Biochemist: The target is the acyl-CoA-binding protein from Thiomicrorhabdus: MSTPEPQNLSEALELYNDLYALTSQTQGFPYAEECLLSALYRQATIGDCIGSRPSRKEYFERHKFDVWHELKGMPQEDAEVLFIQELMRVNQELTQTIETTAA

The starting antibody Fv, numbered sequentially along each chain, is: VH: QVQLQESGPGLVKPSQTLSLTCTVSGGSISSSDYYWSWIRQPPGKGLEWIGVIYTNLIKFYSPSLKSRVSISWDTSKNQFSLKLSSVTPADTAVYYCARINDGLPYDGFDYWGQGTMVTVSS VL: QSALTQPPSVSGTPGQSVTISCAGANNDLEDYDFVSWYQQLPGTAPKLMIYKVSKRPSGIPDRFSGSKSGNTASLTISGLQAEDEADYYCASEDDSSRAVFGTGTKLTVL

The predicted pose of the binder on its target:
């Protein structure tokens, strides 16, 4: 079963939300993939990293922030393309894994 | 089982670029579950992290090496590579490639290659 | 650039327990639950012994245990055996969210 590739960021976000909801029924969304997708989305919608760096106690939010900071200088349209590409890769991996586990 | 094996020249002259390849078998380097790293150990000294590759576009490097290091992958050959430019004798070390467990950054290096000795000598 | 600080050496006798400490610079381990430990036997690659402070990978004996209090993580080896003689390293993140290894500890079994 192939999922249609999103044509823009809005469609990609809908797919991301669907995947996130689906993974809540199993092992949850993978940590590293969530950090990377979060960073790409913020770079595509906001641009370069802004705001206060989260505290070390909030290590997940801090890591998401730090990955976003590493994308400094990436144009919005490039970040959108990469968000869609990474999302499709993760979608393929997660739906295959979920189907195997449910069987 | 996943296995990692380093390969490349054992002797490099100062000012040249050190180039190593890690070949992964028993698993895919493009899997979203795992990430790939290089670590080195000078003779008789401790372990030093070099960097990690998430994708060809998202890589993190040790600050002390960032200006000279590049990590890349070739998914068609199931390999990832290290290039370290402008080497000096201080870069003499055993170089390891390793897998990061469970996709979390720095959660643990669960599989290591055997290591390859690289000597930088004039 | 900060390394995690470990004692250069520790020793013990067979059957005893030893503890190896790993202290963060600038409170790097305070409120942080990602610390791992590696055993390196002479002439071999490191082997993961503990991750996420206290979890053991499959195949690691339960006489290896990990803990953390404040800014210090600890590896405890109970029922010490001759084959435990090795170098031990902790690893975590520094304040820049980059991996860092400890300075290393040589364990001698007397």

Structural biologist: All structures and changes in binding here are computed predictions, with no measurement to confirm them.

Biochemist: What happens with VL Y32D and VL D95A?

Structural biologist: The calculation disfavors the pair, and no reliable pose emerges. In the parent, VL Y32 lies against target R56 and Y59, while VL D95 forms a salt bridge with target R62. An aromatic surface and an ion pair go together, so neither can be blamed alone.

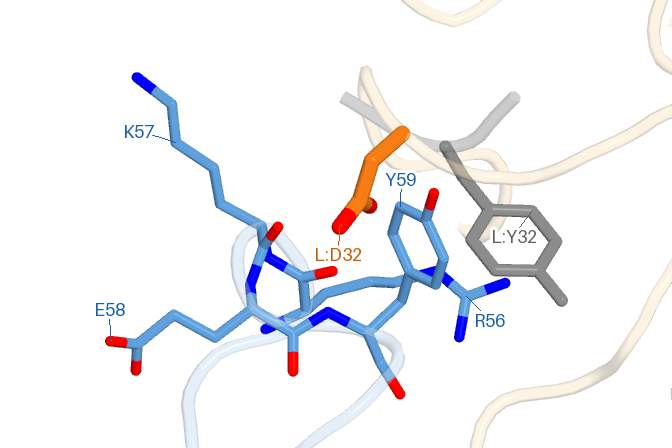
VL Y32D is overlaid on the parent's pose near target R56 and Y59, with the old side chain gray, the new one orange and target residues blue. Throughout, dashed lines are the polar contacts of just the one model drawn; the discussion ignores those that don't recur across predictions.

Biochemist: And VH F60I with VL D28S?

Structural biologist: That design is less likely to bind, by the model, and its placement is uncertain. The parent's VH F60 covers target V67 and E70, and VL D28 makes a backbone hydrogen bond with target R56. Isoleucine may not span what the ring covers.

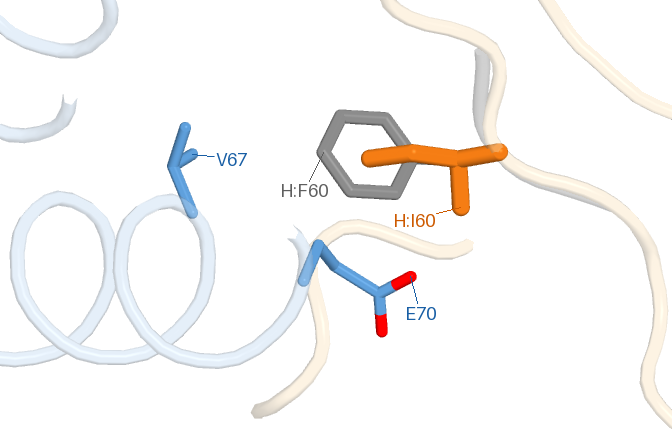
VH F60I is overlaid on the parent's pose beside target V67 and E70.

Biochemist: How about VH D33Y and VL F34M?

Structural biologist: Strongly favored by the calculation, so this becomes the parent. VH D33 only grazes target E33, another acid. Tyrosine instead nestles against target Q27, P30 and L94 and hydrogen-bonds to the G28 backbone. VL M34 largely gives up contact with target Y59, so the tyrosine is the likelier source of the gain, though it isn't tested alone.

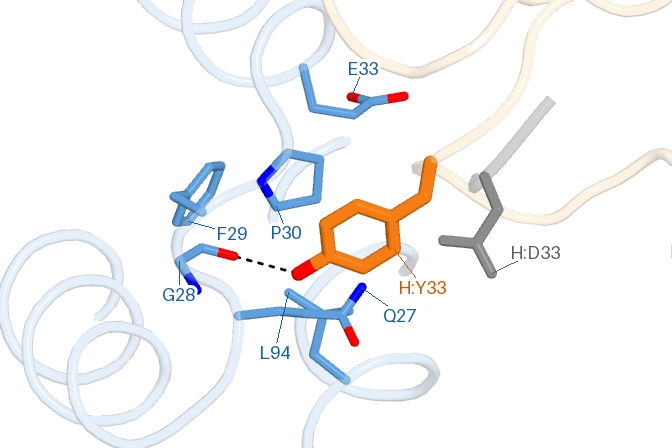
VH D33Y is shown with target Q27, G28, P30, E33 and L94.

Biochemist: What do VH Y54D and VL Y32V do?

Structural biologist: By the model, they make binding much less likely, leaving no dependable pose. The parent rests VH Y54 on target A32, and VL Y32 on target R56 and Y59. Smaller side chains probably leave both patches poorly covered.

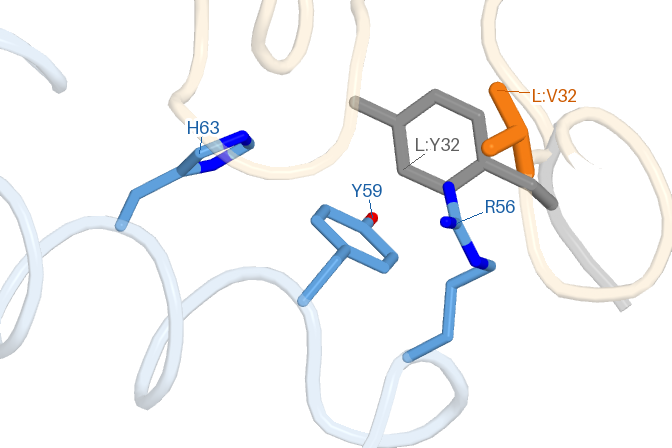
VL Y32V is overlaid on the parent's pose near target R56, Y59 and H63.

Biochemist: Suppose we take VH S31I and VL D94L.

Structural biologist: The calculation strongly disfavors them. VH 31 skims target E93 either way, and VL 94 gains a backbone hydrogen bond with target R56. Elsewhere, VH S32 loses its bond to target R89, and VL D95 sits near the like-charged target D66. These shifts don't clearly explain so large a drop.

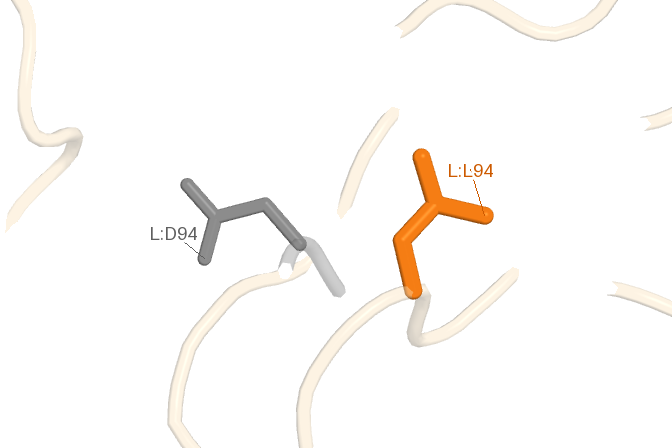
VL D94L is shown, with no target residue close enough to draw.

Biochemist: What about VL D28R with VL Y32W?

Structural biologist: Binding is less likely, by the model. Tryptophan keeps tyrosine's contacts with target R56 and Y59, but arginine loses VL D28's salt bridge and backbone hydrogen bond with R56. Putting a positive charge near that arginine plausibly hurts. The bridge from VL D95 to target R62 also disappears.

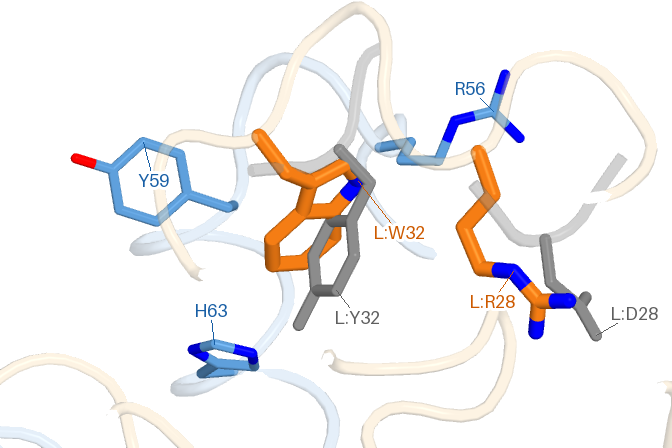
VL Y32W and VL D28R are shown with target R56, Y59 and H63.

Biochemist: How do VH Y35F and VL E30L fare?

Structural biologist: They are disfavored by the calculation. VH 35 loses its hold on target A32, and VL 30 its faint contact with target R56. Salt bridges from VL D95 and R98 to target R62 and E70 vanish too, so the cost may be indirect.

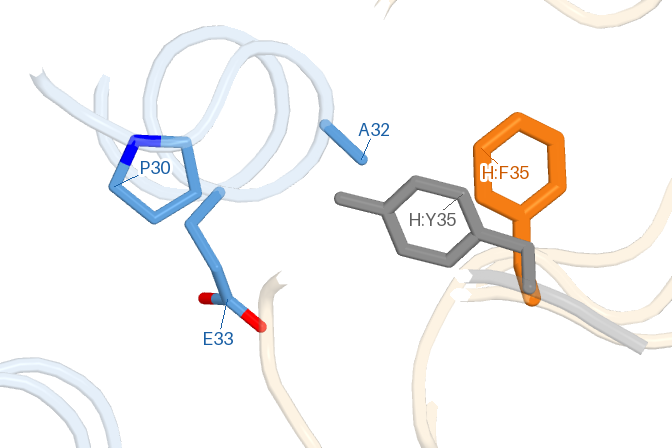
VH Y35F is shown near target P30, A32 and E33.

Biochemist: And VL D31L plus VL S96T?

Structural biologist: Much less likely to bind, by the model. VL 31 shifts from target K57 to R56, while VL 96 stays marginal to target R53, and VL S97 loses its hydrogen bond there. Removing an acid beside this basic loop may contribute, but the contacts hardly account for the size of the loss.

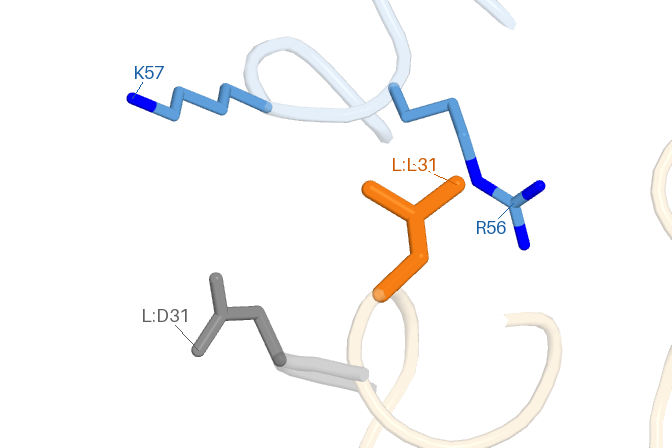
VL D31L is shown near target R56 and K57, with the parent laid onto the new pose.

Biochemist: What comes of VH L57I and VL M34F?

Structural biologist: The calculation favors this design, making it the parent. Isoleucine keeps leucine's contact with target L82 and adds L36, while the restored VL F34 settles against target Y59 again. Both improve nonpolar packing, and either could drive the gain.

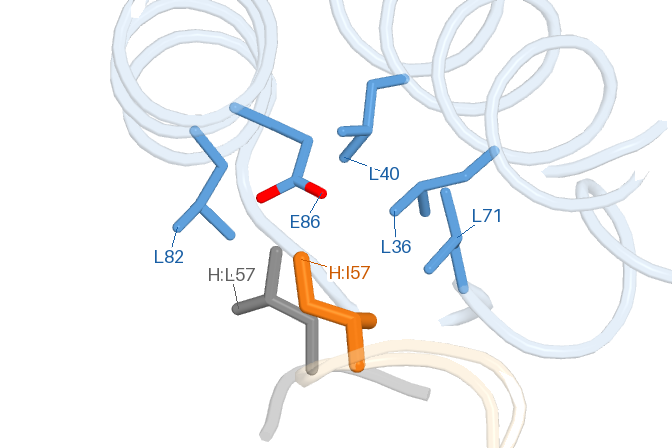
VH L57I is shown among target L36, L40, L71, L82 and E86.

Biochemist: What if we make VH Y33F and VH D102R?

Structural biologist: The model makes that less likely to bind. Phenylalanine still meets target Q27, P30 and L94, but has no hydroxyl for the G28 backbone. Arginine gives up VH D102's packing on target P30 and Y31 and its bond to the Y31 backbone. Both lost hydrogen bonds could matter.

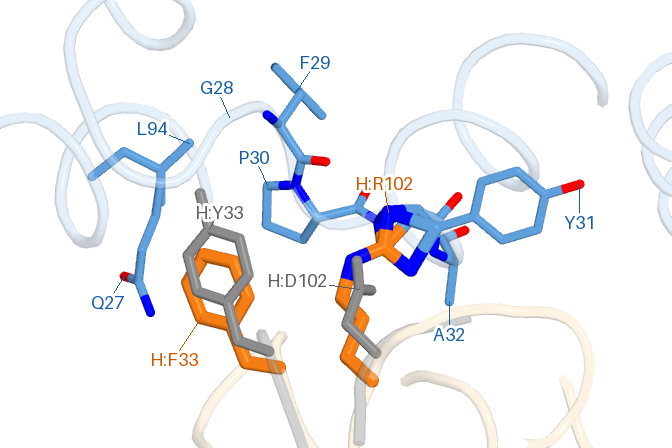
VH Y33F and VH D102R are shown with target G28, P30, Y31 and L94.

Biochemist: And VH Y33L with VH N56Y?

Structural biologist: Disfavored by the calculation. Leucine only brushes target P30, E93 and L94 and cannot make tyrosine's bond to G28. VH 56, previously at the fringe of target E86 and R89, finds no lasting contact. The site around VH 33 seems to want more than hydrophobicity.

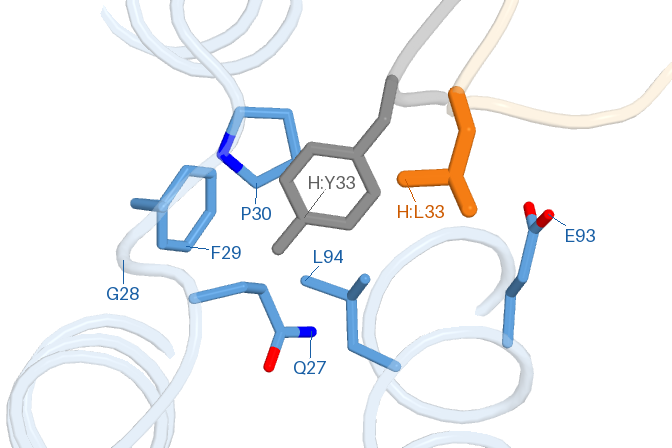
VH Y33L is shown near target G28, P30, E93 and L94.

Biochemist: Where do VH I58Y and VL D94E leave us?

Structural biologist: With a design less likely to bind, by the model. Tyrosine keeps isoleucine's contacts with target L36 and V67, adds A32 and hydrogen-bonds to H63. However, VL 94 loses its backbone bond with target R56, and other VL contacts with target R53, K57 and D66 drop away. Gains on VH may come at VL's expense.

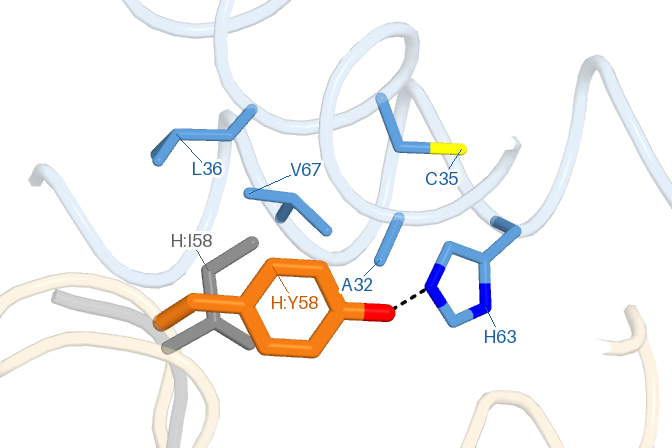
VH I58Y is shown with target A32, L36, H63 and V67.

Biochemist: How about VH T55F and VL D95G?

Structural biologist: This pair is favored by the calculation and carries forward as the parent. VH 55 leaves target A32, E33 and L36 to lie against R89, where a ring can suit arginine's flat, charged end. Glycine trades VL D95's salt bridges with target R53 and R62 for a backbone hydrogen bond with R62, so those bridges are dispensable here. VH Y35 also gains a bond to target H63. The credit can't be divided.

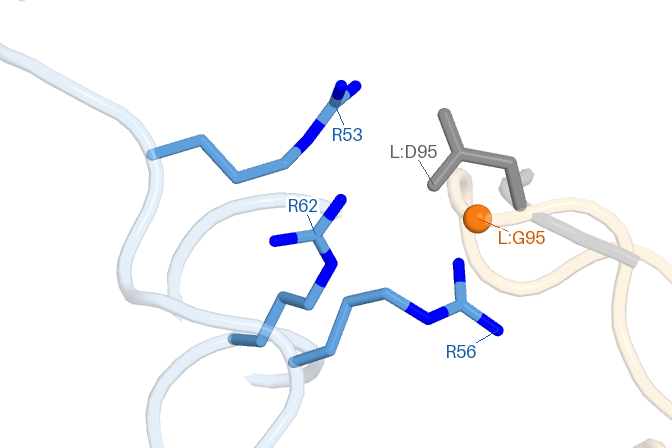
VL D95G is shown near target R53, R56 and R62.

Biochemist: What about VH L104P and VL R98H?

Structural biologist: The calculation has no real preference, so the parent stays. Proline keeps leucine's contact with target Y59 and exchanges H63 for the target's Y31 and F60. Histidine loses VL R98's salt bridge with target E70. A gain and a loss may cancel.

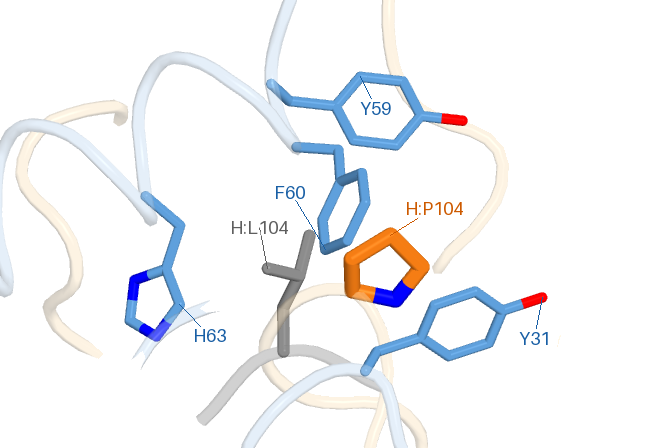
VH L104P is shown among target Y31, Y59, F60 and H63.

Biochemist: And VH Y54N with VH I57R?

Structural biologist: They are strongly disfavored by the calculation, which yields no trustworthy pose. In the parent, VH Y54 covers target A32, E33 and L36 and hydrogen-bonds to E33, while VH I57 meets target L36, L82 and E86. A small amide and a charged side chain probably suit this leucine-rich patch poorly.

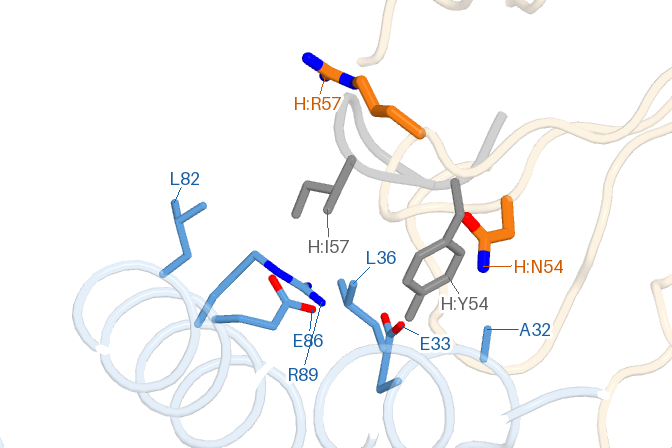
VH Y54N and VH I57R are overlaid on the parent's pose near target A32, E33, L36, L82 and E86.

Biochemist: What do VL D31N and VL D33E do?

Structural biologist: They leave the design about as likely to bind, by the model, and the parent stands. Asparagine keeps contact with target K57 and adds R56, while glutamate reaches target Y59, which the shorter aspartate misses. Target R56 switches its salt bridge from VL E93 to VL D28. Charge at VL 31 appears optional here.

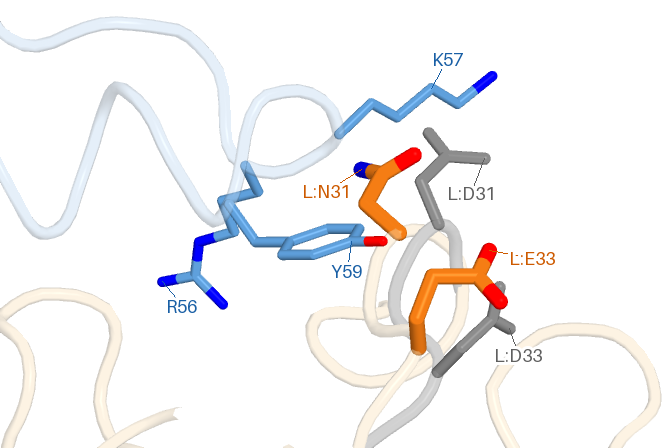
VL D31N and VL D33E are shown near target R56, K57 and Y59.

Biochemist: Which design comes out best overall?

Structural biologist: The one carrying VH D33Y, T55F and L57I with VL D95G. The calculation strongly favors it over the start and gives it a confident interface.

Its sequence is: VH: QVQLQESGPGLVKPSQTLSLTCTVSGGSISSSYYYWSWIRQPPGKGLEWIGVIYFNIIKFYSPSLKSRVSISWDTSKNQFSLKLSSVTPADTAVYYCARINDGLPYDGFDYWGQGTMVTVSS VL: QSALTQPPSVSGTPGQSVTISCAGANNDLEDYDFVSWYQQLPGTAPKLMIYKVSKRPSGIPDRFSGSKSGNTASLTISGLQAEDEADYYCASEDGSSRAVFGTGTKLTVL

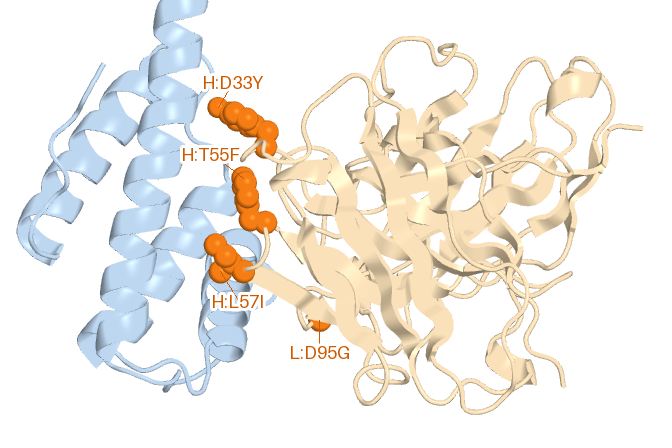
The whole complex shows the target in pale blue and the binder in pale orange, with side chains changed from the start as orange spheres.

Biochemist: So what does this target want from a binder?

Structural biologist: The predictions favor tyrosine at VH 33, with its ring against target P30 and L94 and its hydroxyl at the G28 backbone. They favor VH Y54 and isoleucines at VH 57 and 58 around target L36, plus aromatics at VH 55 by target R89 and VH 60 by target V67. VH Y35 links target A32 and H63.

On VL, they favor aromatics at 32 and 34 against target R56 and Y59, an acid at 28 near R56, and glycine at 95 by target R62. Avoid shrinking the aromatic anchors, putting charge into the leucine patch, or swapping the acids around the target's basic loop for leucine or arginine. Since every substitution comes paired with another, these preferences remain inferences.